Student: What is the target, and where does the binder sit?

Tutor: It is an AbiEi antitoxin C-terminal domain-containing protein from Agrococcus. The site is an arginine-rich surface of helices and loops, with an exposed tryptophan and a few acidic residues.

Student: Here is the target sequence: MLSIAERSAMRLDGDLVDLADSARHVDRLVSPADRLRSLRLPLAPVHIVSGLAAAWIHGAAPLPRTIDVATLRHRRADVPAGCRALIRRIALDTCLVVDGVRVTSPRRTAVDLLADDPYDEVARAAIRLLVDDVREVRWAIPGSGRSRIERSIARLDALALPPISRP

And here is the starting binder, a nanobody: QVQLQESGGGLVQAGGSLRLSCAASGSINPNTNFGWYRQAPGKEREFVAGINSDGSTDYADSVKGRFTISRDNDTVYLQMNSLKPEDTAVYYCAANAQNLEDEDYWRDYWGQGTQVTVSS

Folding the sequences together gives this model.
Amino acid sequence: MLSIAERSAMRLDGDLVDLADSARHVDRLVSPADRLRSLRLPLAPVHIVSGLAAAWIHGAAPLPRTIDVATLRHRRADVPAGCRALIRRIALDTCLVVDGVRVTSPRRTAVDLLADDPYDEVARAAIRLLVDDVREVRWAIPGSGRSRIERSIARLDALALPPISRP
Amino acid sequence: QVQLQESGGGLVQAGGSLRLSCAASGSINPNTNFGWYRQAPGKEREFVAGINSDGSTDYADSVKGRFTISRDNDTVYLQMNSLKPEDTAVYYCAANAQNLEDEDYWRDYWGQGTQVTVSS
Repeated sequence: MLSIAERSAMRLDGDLVDLADSARHVDRLVSPADRLRSLRLPLAPVHIVSGLAAAWIHGAAPLPRTIDVATLRHRRADVPAGCRALIRRIALDTCLVVDGVRVTSPRRTAVDLLADDPYDEVARAAIRLLVDDVREVRWAIPGSGRSRIERSIARLDALALPPISRP
Repeated sequence: QVQLQESGGGLVQAGGSLRLSCAASGSINPNTNFGWYRQAPGKEREFVAGINSDGSTDYADSVKGRFTISRDNDTVYLQMNSLKPEDTAVYYCAANAQNLEDEDYWRDYWGQGTQVTVSS
């Protein structure tokens, strides 16, 4: 029986990498509900799965190590063990219901990833998969405001540039 | 709260033009952004065009050069030229409205949709 640590190490090696898990046993027909259920977390309608965890549920990212969850009441105590509490007001009309649990929509998830840290290669790749063209989310980034929003716009503009081809 | 009402849909021949309108009413702030989406039968809703409060615009590749989004205060337009049968869909107006006190709290609003049918 492999420990969690051993499964994680195999996950990084390449052969049975799950990136493999995404590969998720390489089933392209695995649904968002199947992914959510596989977490085996006591999530309820008060919970909102966000961030890279939401991206993973949508099929746009590998399973993250940390499952970000917001709640309707914005309290850490409402978040189950095994999740990281995200203290953020999230409007329900930017969420979908997946197997009785709220998950930020693909578009909302892309906007959140543009704003949040860490903003790494995984986040950037997820954004590109969450939407057909990253430019299509520009209108959904809230207007002017704090530097966090301005950072989101700058990150989006950089993602929208054509890739530079080099031999 | 924001209400969106689309108009201007209808039946048109391929190669023709239509202009869709979206009248926004209610508590609309100046930072509100607008977009158009469409949904063909049996398909998922897809992005068509967006316009920000600063006037910048974005388009799906499938409509770029043929469609133009524009805005006059709280009315948003979609001028659709050179229509093709694959443009047949229900077109939805959408708005993204920010809470000015909490930048993380923003809402999406959707209209009821207007049918566009392009005959070949």

How should I read the results?

Tutor: All structures and binding outcomes here are predicted rather than measured. Numbering runs sequentially along each chain, not by an antibody scheme. Each mutant is built on and compared with the reference, the best design so far.

Student: What's the predicted binding outcome of D58K/D104P?

Tutor: A large reduction. In the reference, Asp58 in the binder's CDR2 loop rests against target Arg135. Asp104 in CDR3 forms salt bridges with target Arg88 and Arg148, and a backbone hydrogen bond to Arg108. The mutant cannot be placed reliably. Lysine may be repelled and proline may distort the loop, but their effects can't be separated.

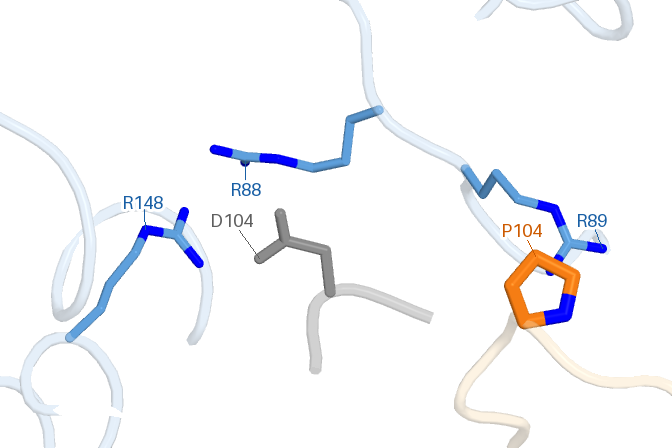
D104P laid onto the reference pose near target Arg88, Arg89 and Arg148, with the old side chain gray, the new one orange and target residues blue. Throughout, dashed lines are the polar contacts of just the one model drawn; only those that persist from model to model count as bonds in the text.

Student: Consider N52R. Does it raise, lower or preserve binding?

Tutor: It raises predicted binding, and this mutant becomes the reference. Asn52 in CDR2 lies against target Arg138 and Trp139. Arginine reaches target Ile153 and hydrogen-bonds to the backbone of Arg138, Ile141 and Gly143. Those bonds plausibly outweigh the cost of a positive charge beside Arg138.

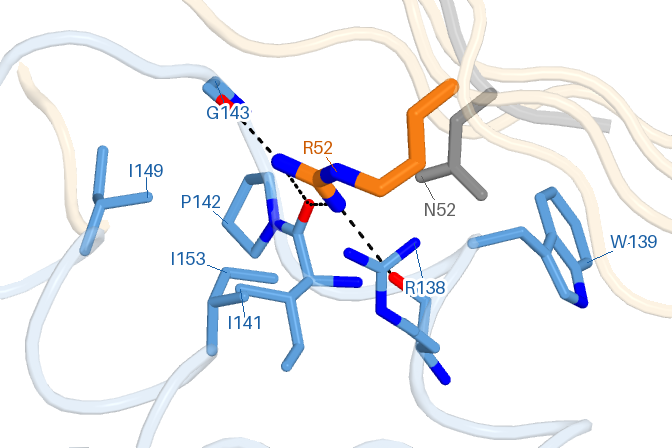
N52R with target Arg138, Trp139, Ile141, Gly143 and Ile153.

Student: Would the binder bind better or worse after W106P?

Tutor: Far worse, by the prediction. Trp106 in CDR3 nestles against target Arg108, Val111 and Pro142. Proline keeps only Pro142, and neighboring binder Tyr105 loses target Ala91. The small ring probably leaves this patch uncovered and may also bend the loop.

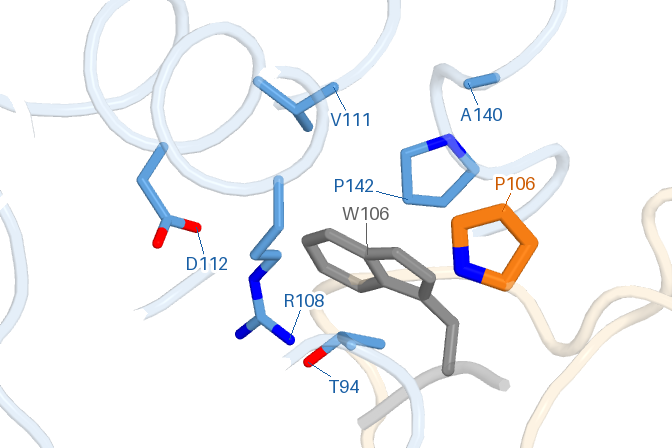
W106P with target Arg108, Val111 and Pro142.

Student: Is G35L an improvement or a regression over the reference?

Tutor: A large regression in modelled binding. Gly35 in CDR1 only grazes target Trp139. Leucine presses against it, but binder Asn33 and Tyr37 lose their packing on that ring, and Tyr37 its hydrogen bond to it. Glycine seems to leave room for the tryptophan to settle in.

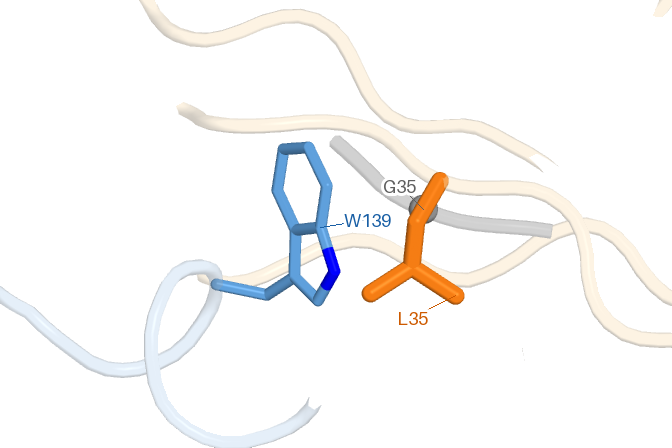
G35L beside target Trp139.

Student: Is it true that N96V/D104R would leave binding unaffected?

Tutor: No, predicted binding rises, and both CDR3 edits carry forward. Val96 touches target Trp139 and Ala140 as asparagine does, and may suit these nonpolar neighbors better. Arg104 trades the salt bridges with target Arg88 and Arg148 for one with Asp116, while staying near both arginines. Binder Arg52 also loses target Ile153. Neither edit can be credited alone, but position 104 evidently need not be acidic.

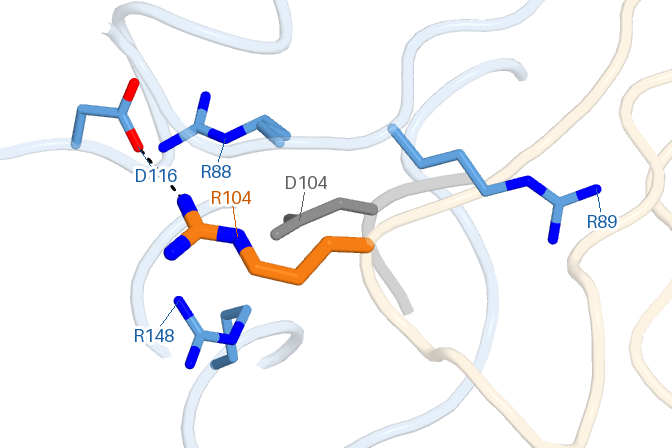
D104R with target Arg88, Asp116 and Arg148.

Student: What does D108E do to binding?

Tutor: An improvement is predicted, so it joins the reference. Either acid at this CDR3 position forms a salt bridge with target Arg107 and a backbone hydrogen bond to Asp93, though glutamate drops a contact with Thr94. Elsewhere, binder Ser53 gains a hydrogen bond to target Ser144, binder Glu103 gains a salt bridge to target Arg146, and binder Arg52 exchanges target Trp139 for Ile153. The longer side chain may let the binder settle differently while keeping its charge pair.

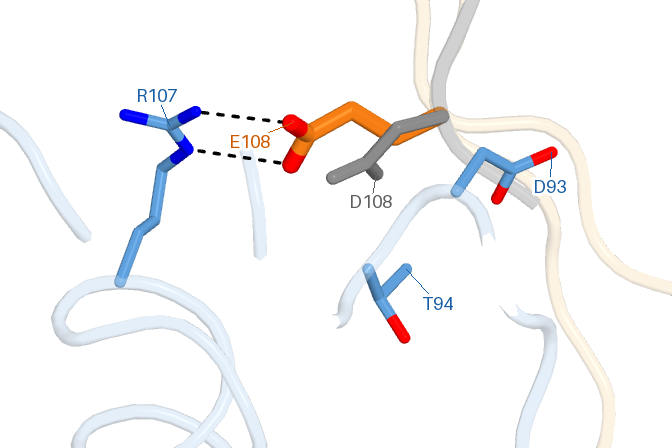
D108E with target Asp93, Thr94 and Arg107.

Student: Take E103P. Does it raise, lower or preserve binding?

Tutor: It preserves computed binding, and the reference stays. Glu103 in CDR3 makes salt bridges with target Arg146 and Arg148, whereas proline has no stable contact with the target. Perhaps those pairs add little overall, since water competes well for exposed charges.

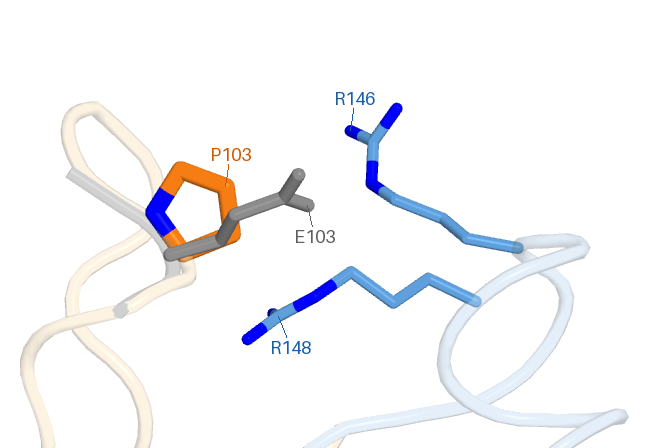
E103P with target Arg146 and Arg148.

Student: Would binding be better or worse after V96R/R107T?

Tutor: It is expected to be far worse. Binder Val96 sits against target Trp139, Ala140 and Pro142. Arginine there hydrogen-bonds to the Ala140 backbone, but loses Pro142 and brings its charge near target Arg107. The binder's own Arg107, in CDR3, gives up its salt bridge to target Asp93 on becoming threonine, which just touches Asp93 and Ala91. Either the repulsion or the lost pair could be responsible.

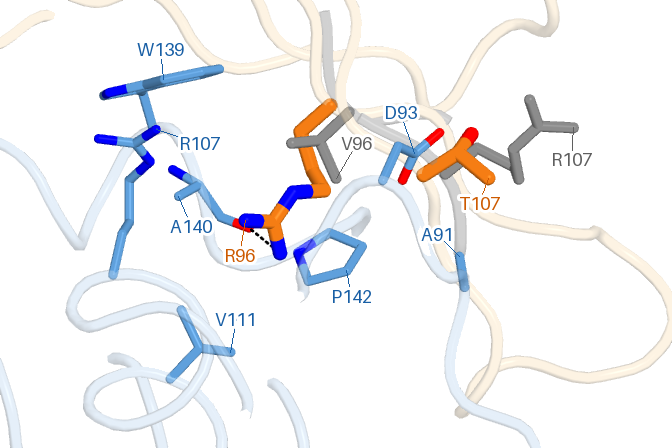
V96R/R107T with target Ala91, Asp93, Arg107, Trp139 and Ala140.

Student: In terms of binding, is R52Q an improvement or a regression?

Tutor: A predicted regression. Glutamine still touches target Arg138, but loses Ile153 and the hydrogen bonds to the target backbone. Binder Ser53 and Ser56 also lose their bonds to target Ser144 and Arg138. Like the original asparagine, glutamine apparently lacks the reach and the spread of donors that arginine offers.

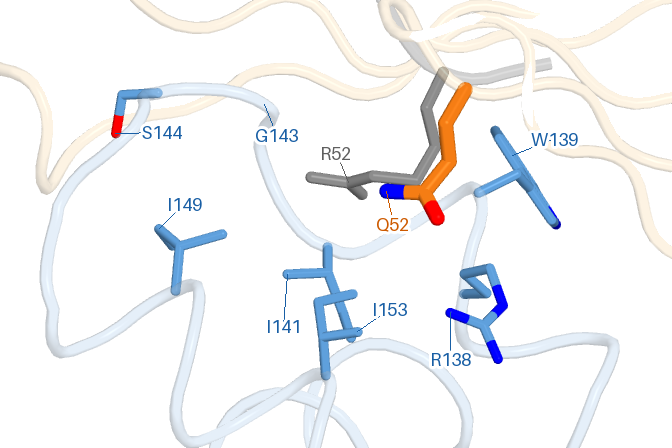
R52Q with target Arg138, Ile141, Gly143, Ser144 and Ile153.

Student: Would N33F/W106M leave binding unaffected?

Tutor: No, modelled binding drops steeply. In the reference, Asn33 in CDR1 lies against target Trp139 and hydrogen-bonds to the backbone of Trp139 and Ile141, while binder Trp106 covers the patch around target Val111. No dependable arrangement emerges for the mutant. Phenylalanine's side chain cannot make those bonds and methionine has no flat ring, so either edit could contribute.

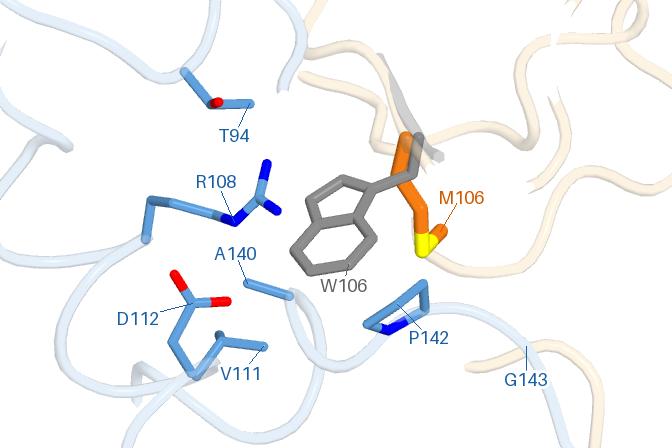
W106M laid onto the reference pose, with target Arg108, Val111 and Pro142.

Student: What's the binding outcome of W106F?

Tutor: No meaningful shift is predicted, so tryptophan stays. Phenylalanine keeps the contacts with target Arg108, Val111 and Pro142 and adds Thr94, although binder Glu103 loses its salt bridge to target Arg148. Set beside the proline result, this suggests that a broad aromatic side chain is enough here.

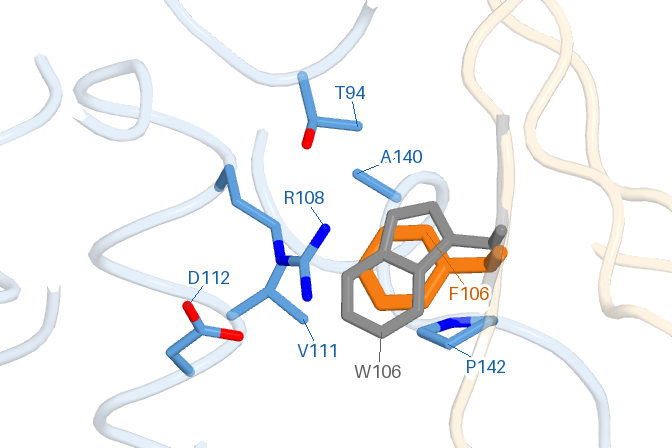
W106F with target Thr94, Arg108, Val111 and Pro142.

Student: Consider N31R. Does binding rise, fall or hold?

Tutor: It holds in the prediction, and the edit is not kept. Asn31 in CDR1 just brushes target Gly143 and Ser144. Arginine makes firmer contact with Gly143, while binder Ser53 loses its bond to target Ser144. The position seems peripheral, or the small changes may cancel.

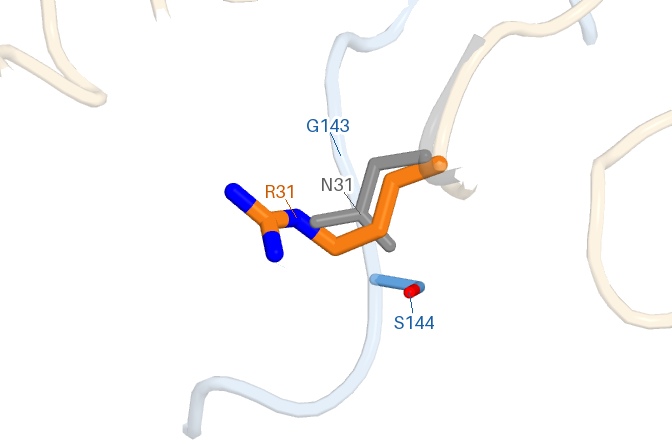
N31R with target Gly143 and Ser144.

Student: Would the binder do better or worse with Q98T?

Tutor: Neither; expected binding is similar, and the reference stands. Glutamine and threonine at this CDR3 position both lean on target Pro142, so the shorter side chain appears sufficient. Binder Glu103 again parts from target Arg148 at no evident cost.

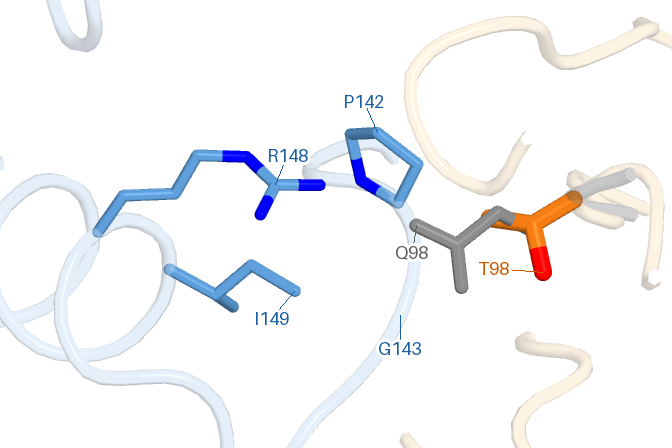
Q98T with target Pro142, Gly143 and Arg148.

Student: Is I51Y an improvement or a regression?

Tutor: Neither; it is computed to bind on par, and isoleucine stays. Both residues at this CDR2 position hardly reach target Trp139, so the added ring probably has little to engage.

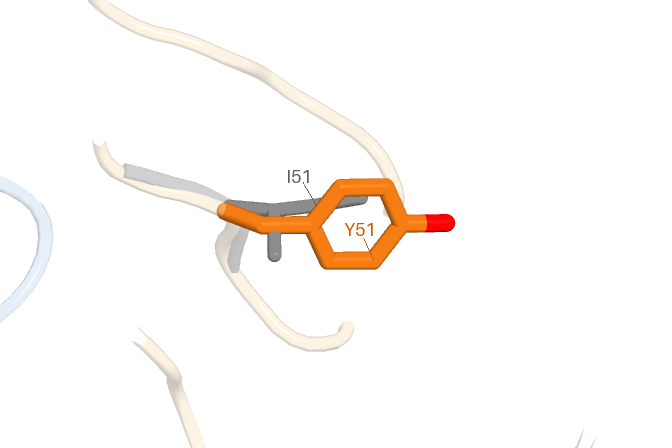
I51Y, with no target residue close enough to be drawn.

Student: Is it true that S53I/V96T would leave binding unaffected?

Tutor: Yes, predicted binding is essentially unchanged, and neither edit is kept. Isoleucine at 53 in CDR2 gives up serine's hydrogen bond to target Ser144. Thr96, shaped much like valine, keeps the contacts with target Trp139, Ala140 and Pro142. Binder Asn33 shifts a hydrogen bond from the backbone of target Trp139 to that of Gly143. The serine's bond looks dispensable, though the edits could offset each other.

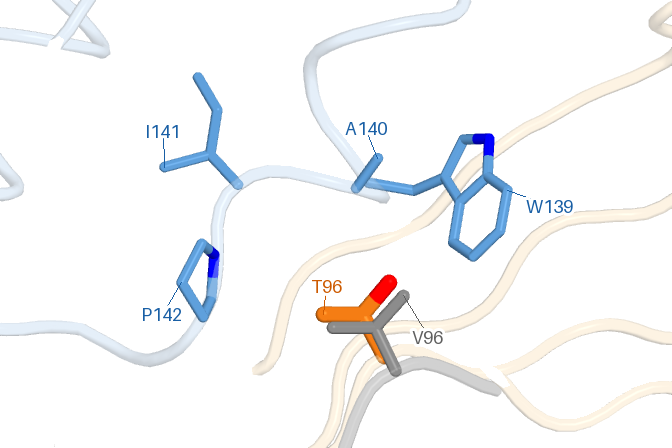
V96T with target Trp139, Ala140 and Pro142.

Student: Which design is best overall?

Tutor: The one carrying N52R/N96V/D104R/D108E. It is predicted to bind far better than the start, with a confidently modelled interface. Its sequence is: QVQLQESGGGLVQAGGSLRLSCAASGSINPNTNFGWYRQAPGKEREFVAGIRSDGSTDYADSVKGRFTISRDNDTVYLQMNSLKPEDTAVYYCAAVAQNLEDERYWREYWGQGTQVTVSS

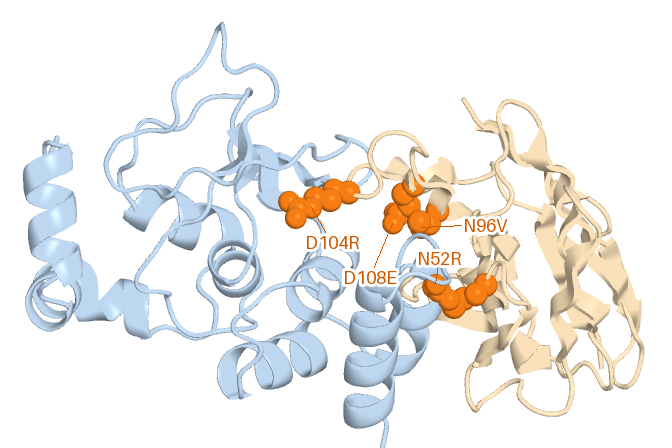
The whole final complex, target pale blue and binder pale orange, with side chains that differ from the start as orange spheres.

Student: So what does this target want from a binder?

Tutor: The predictions favor a snug pocket for target Trp139, lined by binder Asn33, Tyr37, Phe47, Ala94 and a compact residue at 96, such as valine or threonine, with Gly35 leaving space. They favor arginine at binder 52 to reach the target backbone from Arg138 to Gly143, and tryptophan or phenylalanine at 106 to cover target Arg108, Val111 and Pro142. Glutamate is preferred to aspartate at binder 108, facing target Arg107.

Charge is best judged locally, despite the target's many arginines: the salt bridges of binder Glu103 appear expendable, and arginine is accepted at 104 alongside Val96. The predictions argue against bulk at binder 35, proline at 106 and shorter amides at 52. They also disfavor D58K/D104P, V96R/R107T and N33F/W106M as pairs, without showing which edit in each does the harm.